# Design review: a minibinder for an archaeal topoisomerase

A methionine near the end of the target chain is the landmark of this site, with side chains from the starting binder's first and second helices gathered around it. The target is a topoisomerase from Candidatus Thermoplasmatota, possibly a single domain of it, and the binder is a 69-residue helical miniprotein. Every structure and outcome here is a computational prediction, untested in the laboratory.

Target sequence: MNIEESLDVVEQTIQELIIRNHTIPIIVEGKKDKISLQNLGIKGEIIIYNKGKSLTDFCDWIAKSNAEVIILTDWDRRGGMLCHRMMELFNGRVAYDTAFREIFAKHTMIKTVEGMDSWLQTMNKMIDQ

Starting binder: SMIDPLLAMMLKLMEEGGMSREDRIDMLQAVWDFVEENDLLDDDSDDNFLKIAQFIVDKFEEWKRKQKQ

That methionine is target Met126, and binder Leu7, Met10, Leu11, Met14, Arg24 and Leu28 surround it. The binder also reaches the target's N-terminus and the loop carrying target Met109. Each variant is made from, and compared with, the best design so far, called the reference.

## Helix 1 and the surface around target Met126

A8Y puts an aromatic ring in place of binder Ala8, a helix 1 residue with no stable target contact. The variant ranks level with the reference and is not kept. Tyr8 finds no lasting partner either, which probably explains the tie.

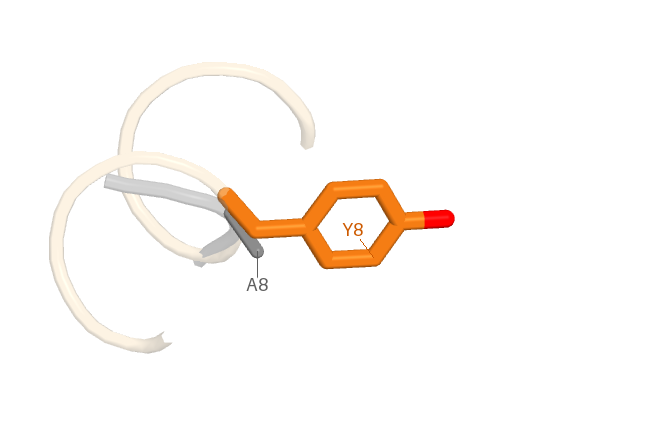
A8Y, with the old side chain in gray and the new in orange; target residues, blue in close-ups, are too distant to appear here. In every panel, a dashed line is a polar contact in that particular model; the text follows the consensus of the predictions, so the two can differ.

M10Y changes binder Met10, which rests against target Met126. It scores far below the reference. Tyr10 still meets that methionine, and binder Ile3 even picks up target Ile110, so the contacts do not explain the drop. A rigid ring may fit poorly where a flexible chain sat.

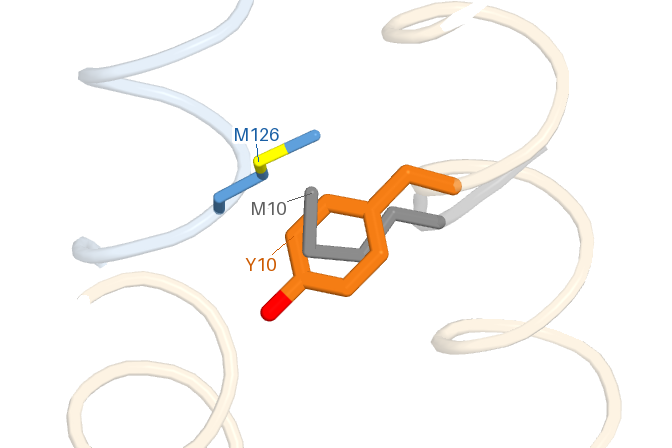
M10Y beside target Met126.

L7M+R21Q+L28H alters both contacting helices. In the reference, binder Leu7 lies on target Thr122 and Met126, and binder Leu28 on target Ile3, Met123 and Met126. Binder Arg21 forms a salt bridge with target Glu4 and a hydrogen bond to the backbone of target Ile127.

The variant ranks far lower and cannot be placed reliably on the target, so its contacts are unknown. A polar histidine in a hydrophobic patch and the loss of a positive charge are both plausible causes, but their effects cannot be separated.

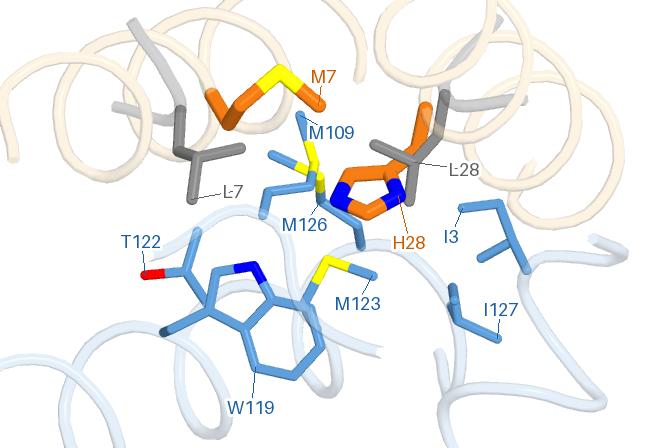
L28H and L7M laid onto the reference pose, near target Ile3, Thr122, Met123 and Met126.

L7F+L28Y+Q29N makes the same two leucines aromatic and shortens binder Gln29, which hydrogen-bonds to the backbone of target Met1 and Ile3. This combination underperforms in silico.

Phe7 leaves target Met126 and lies against target Met109, Trp119, Thr122 and Met123. Tyr28 adds target Met109, while Asn29 keeps only the bond to target Ile3. Some contacts appear elsewhere, but binder Met10 loses target Met126 and binder Trp32 loses target Trp119. The rings may disturb the packing, and the missing hydrogen bond may add to the cost.

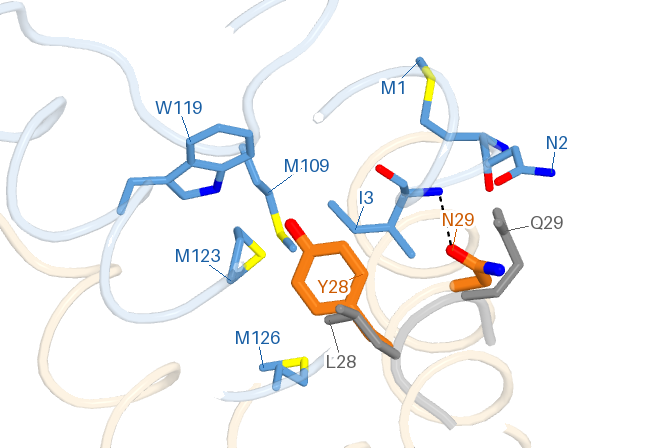
L28Y and Q29N with target Met1, Ile3, Met109, Met123 and Met126.

D4M replaces binder Asp4, which only grazes target Ser118 from the start of helix 1. The variant outperforms the starting design in silico and becomes the reference. Met4 settles against target Ser118 and Trp119. Binder Ile3 gains target Ile110 and binder Leu7 gains target Met109, although binder Arg24 no longer leans on target Met126. The improvement belongs to this lone change, probably because a flexible nonpolar chain can cover a tryptophan surface that offers little to a short carboxylate.

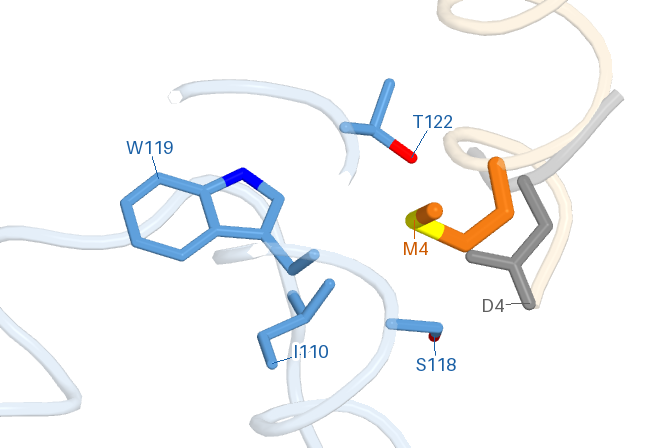
D4M among target Ile110, Ser118, Trp119 and Thr122.

## Helix 2 and the scaffold behind the interface

I25V+D44E+S45T trims binder Ile25, which touches target Glu4 and Ile127, and makes conservative changes at binder Asp44 and Ser45, loop residues outside the interface. It scores on a par with the reference and is set aside. Val25 retains both partners and the loop positions remain uninvolved, so isoleucine's extra carbon appears dispensable.

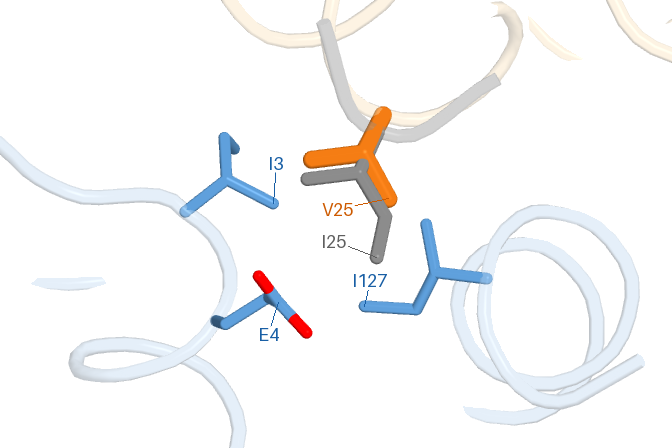
I25V next to target Ile3, Glu4 and Ile127.

A53I enlarges binder Ala53, a helix 3 residue that does not engage the target. The variant ranks lower. Ile53 makes no contact either, leaving no explanation at the interface. One possibility is that a bulky, beta-branched side chain crowds the binder's own fold.

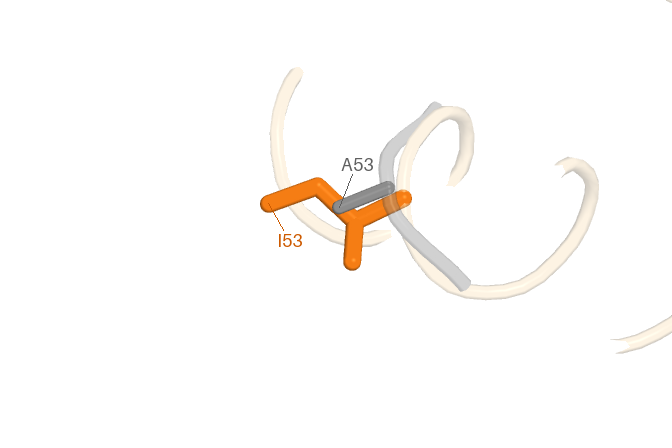
A53I, with no target residue near enough to draw.

L50N puts a polar amide at binder Leu50, also in helix 3 and clear of the target. The ranking is essentially unchanged, and the reference stays. Asn50 remains out of contact, suggesting that the modelled complex depends little on this leucine.

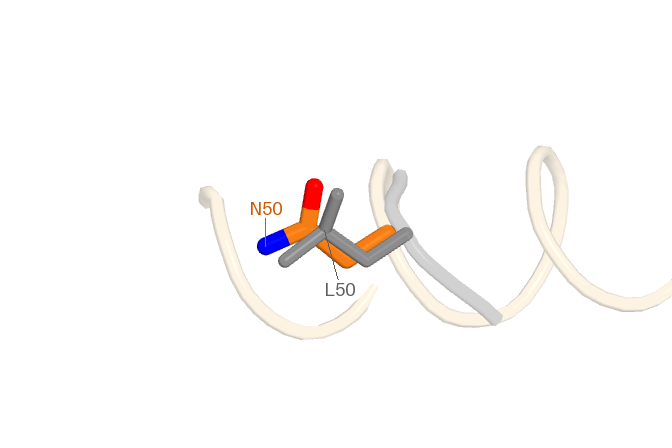
L50N, with the target out of drawing range.

L50D gives the same noncontacting leucine position a negative charge. It too scores about level and is not adopted. Asp50 has no target partner, and although binder Arg24 returns to the side of target Met126, no clear benefit follows. Position 50 seems to accept both neutral and acidic polar side chains.

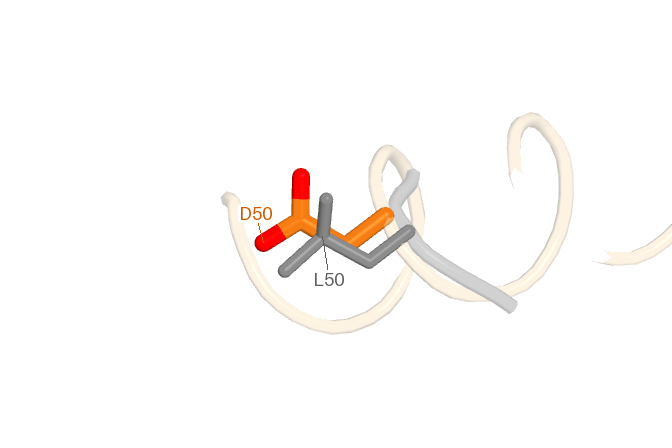
L50D, without any target residue in view.

## The Met126 patch and the target's N-terminus

M4V+M14F+L41D changes binder Met4, which covers target Ser118 and Trp119, binder Met14, which touches target Met126, and binder Leu41, a loop residue against target Met109. The variant underperforms by a wide margin in silico.

Val4 loses its hold on the target, Phe14 stays on target Met126, and Asp41 forms a salt bridge with target Lys111. Binder Leu7, Met10 and Leu28 part from target Met109, Met126 and Ile3, respectively. The new charge pair apparently cannot make up for the lost hydrophobic packing, though no single change can be blamed.

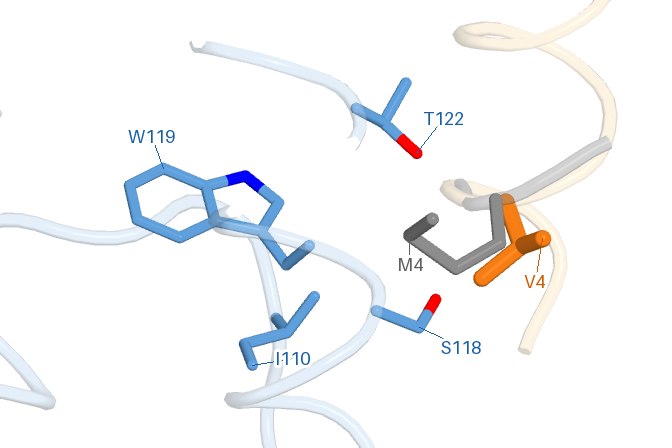
M4V with target Ile110, Ser118, Trp119 and Thr122.

M10Y comes up again, now in the reference carrying Met4, where binder Met10 still rests on target Met126. Once more it ranks far lower. Tyr10 keeps that contact, but binder Gln29 loses its bond to target Met1, and binder Trp32 separates from target Trp119 and Met123. A large penalty in both backgrounds suggests that tyrosine's bulk or hydroxyl is hard to accommodate here.

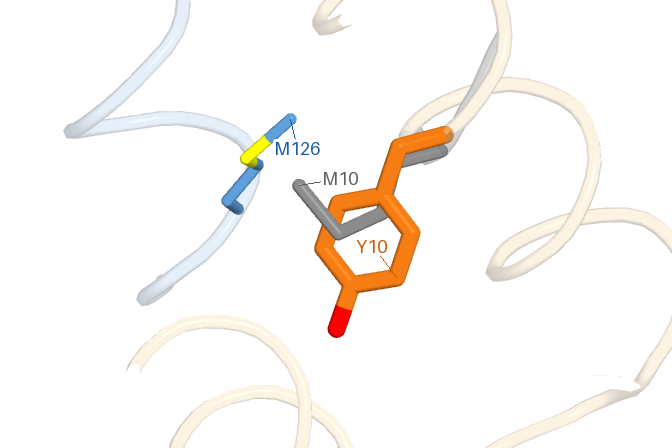
M10Y and neighbouring target Met126.

R21E+I25L+Q29N runs along one face of helix 2. It reverses the charge of binder Arg21, the partner of target Glu4, reshapes binder Ile25 beside target Glu4 and Ile127, and shortens binder Gln29 at the target's N-terminal backbone. The result scores far below the reference.

Glu21 brings a negative charge close to target Glu4, and both the salt bridge and the hydrogen bond to target Ile127 disappear. Leu25 keeps its partners, while Asn29 again misses target Met1. Charge repulsion is a likely contributor, but it is not tested alone.

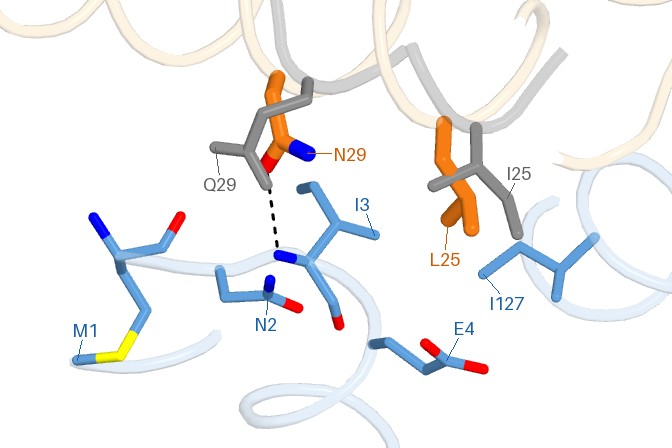
Q29N and I25L near target Met1, Asn2, Ile3, Glu4 and Ile127.

M27I+D39G+S45T changes binder Met27 in helix 2 and binder Asp39 and Ser45 in the following loop, none of which holds a target contact. It ranks alongside the reference and is not carried forward. The replacements also stay off the target, consistent with the neutral result.

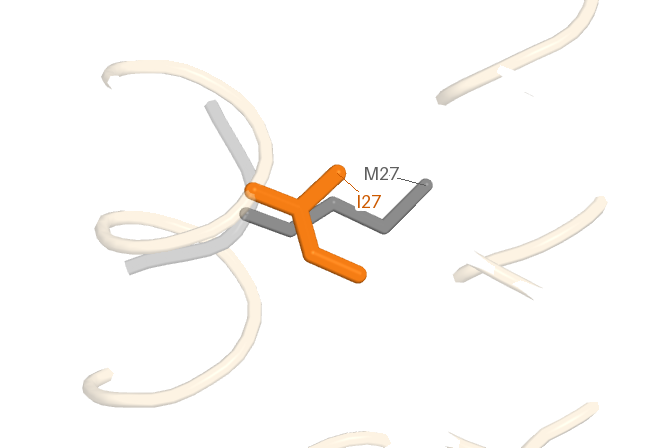
M27I, with no target residue close enough to show.

A8Y+I25V+W32S revisits noncontacting binder Ala8 and binder Ile25, which lies on target Glu4 and Ile127. It also removes the large ring of binder Trp32, a helix 2 residue spanning target Ile3, Ser6, His107, Met109, Trp119 and Met123. The variant scores above the reference and replaces it, with all three changes retained.

Tyr8 now reaches target Thr122, Val25 keeps its partners, and Ser32 touches only target Ile3. Binder Met4 also gains target Ile110. Removing the ring may let helix 1 seat differently, which would explain why Tyr8 finds a partner it lacked earlier. W32S is never tested alone, however, so the credit goes to the combination. Even a side chain with extensive contacts can prove replaceable.

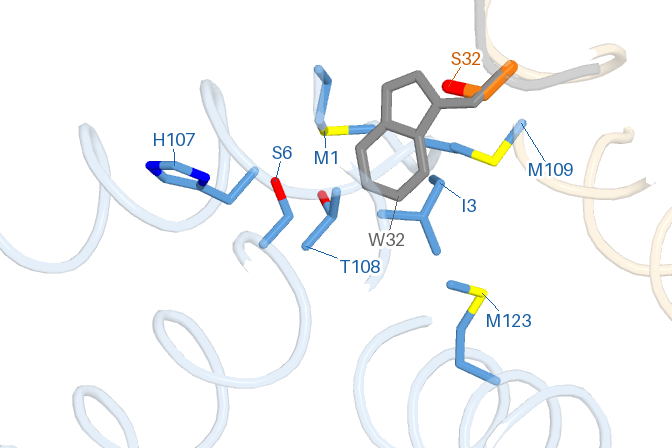
W32S amid target Ile3, Ser6, His107, Met109 and Met123.

## Helix 1 and the rim of the interface

M10L+D44E+F49R places leucine at binder Met10, against target Met126, and changes binder Asp44 in the loop and Phe49 in helix 3, both out of contact. It performs about as well as the reference in silico and is not kept. Leu10 preserves the contact with target Met126, while Glu44 and Arg49 make none. Set beside the tyrosine variants, this suggests that position 10 suits a medium-sized, nonaromatic hydrophobic residue.

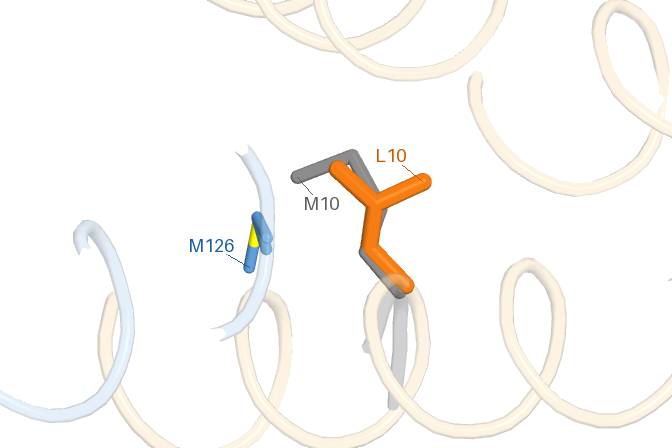
M10L alongside target Met126.

E36N removes the charge of binder Glu36, which brushes target Met1 from late in helix 2. The variant ranks about the same, leaving the reference in place. Asn36 has no stable contact, and binder Gln29 loses its hydrogen bond to target Met1. That bond therefore seems dispensable in this background, a reason for caution in blaming it for earlier drops.

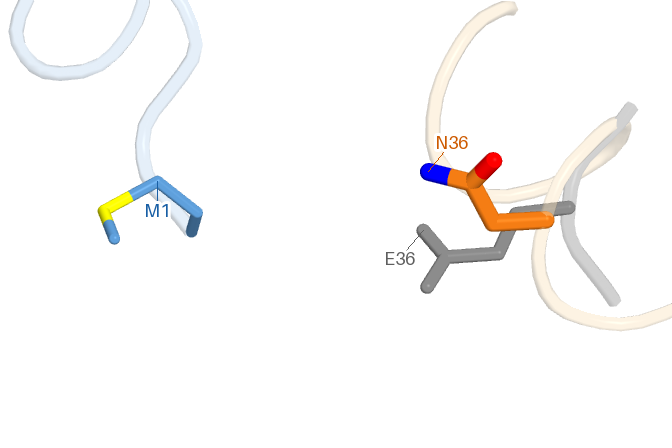
E36N near target Met1.

L6Q makes binder Leu6 polar, at a helix 1 position with no target partner. It scores even with the reference and is not adopted. Gln6 remains free of the target, but its neighbours rearrange: target Ile110 meets binder Ser1 instead of binder Ile3 and Met4, and binder Met4 adds target Thr122. These gains and losses may roughly cancel.

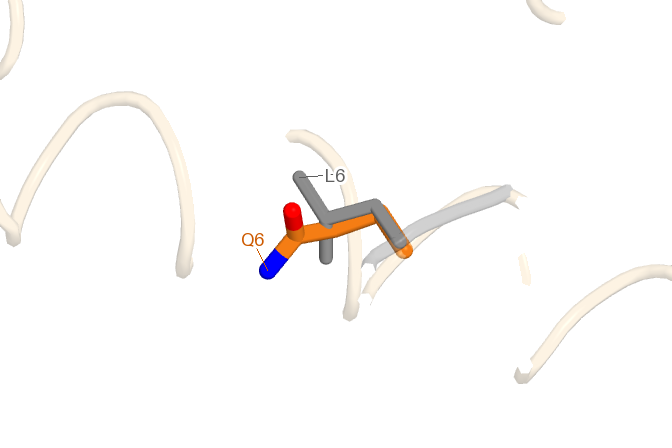
L6Q, with no target residue within drawing distance.

K12A shortens binder Lys12, another helix 1 residue outside the interface. The variant ranks much as the reference does, so lysine stays. Ala12 makes no contact, and binder Tyr8 slips off target Thr122. The tie suggests that this tyrosine contact is not essential to the reference's standing.

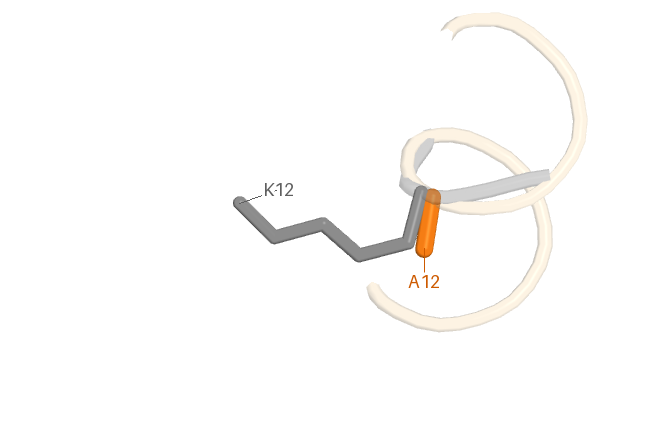
K12A, shown without target residues because none is nearby.

V35L+D44E+S45T lengthens binder Val35 in helix 2 and repeats the loop changes at binder Asp44 and Ser45, all positions without a lasting target contact. It matches the reference in silico and is not retained. Leu35 just reaches target Met109, binder Glu36 settles against target Met1, and the loop positions stay uninvolved. These peripheral additions appear too slight to matter.

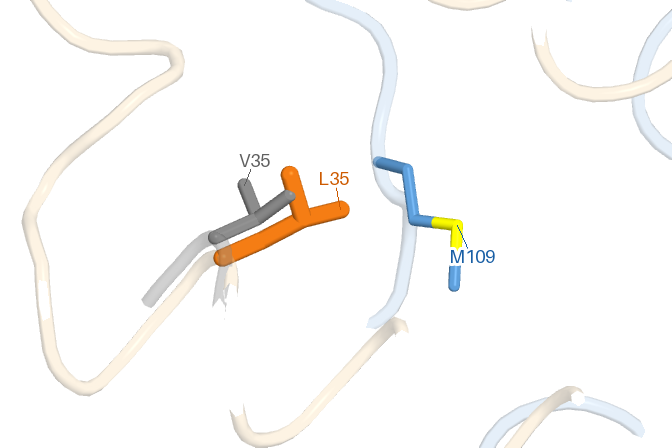
V35L beside target Met109.

## The interface as a whole

The best design overall is D4M+A8Y+I25V+W32S. It ranks far higher than the starting binder, and its interface is predicted with confidence.

Final binder: SMIMPLLYMMLKLMEEGGMSREDRVDMLQAVSDFVEENDLLDDDSDDNFLKIAQFIVDKFEEWKRKQKQ

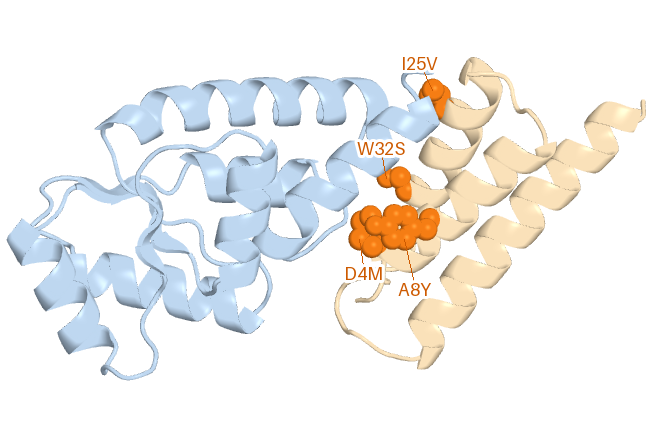
The final complex, with the target in pale blue, the binder in pale orange and the side chains that differ from the start as orange spheres.

The predictions favor a nonaromatic hydrophobic cradle for target Met126, built from binder Leu7, Met10, Leu11, Met14 and Leu28, with leucine also tolerated at position 10. They favor extending that surface with a long nonpolar residue at binder position 4, where methionine covers target Ile110, Ser118 and Trp119. Binder Ile3, Leu7 and Leu41 provide hydrophobic cover for target Met109.

Along helix 2, the best design keeps binder Arg21 opposite target Glu4, binder Arg24 bonded to the backbone of target Met126 and Gln129, and binder Gln29 bonded to the target's N-terminal backbone. Valine suffices at binder position 25, and a small serine at 32 is favored in company with Tyr8 and Val25.

The clearest things to avoid in the binder are tyrosine at position 10 and isoleucine at 53, even though the latter has no target contact. Combined changes also argue, less directly, against removing the positive charge at 21, placing rings at 7 and 28, or shortening Met4 while altering Met14 and Leu41. Most changes away from the interface make little difference, and what the predictions favor is well-fitted hydrophobic packing from target Met109 to Ile127, bordered by backbone hydrogen bonds and a positive charge facing target Glu4.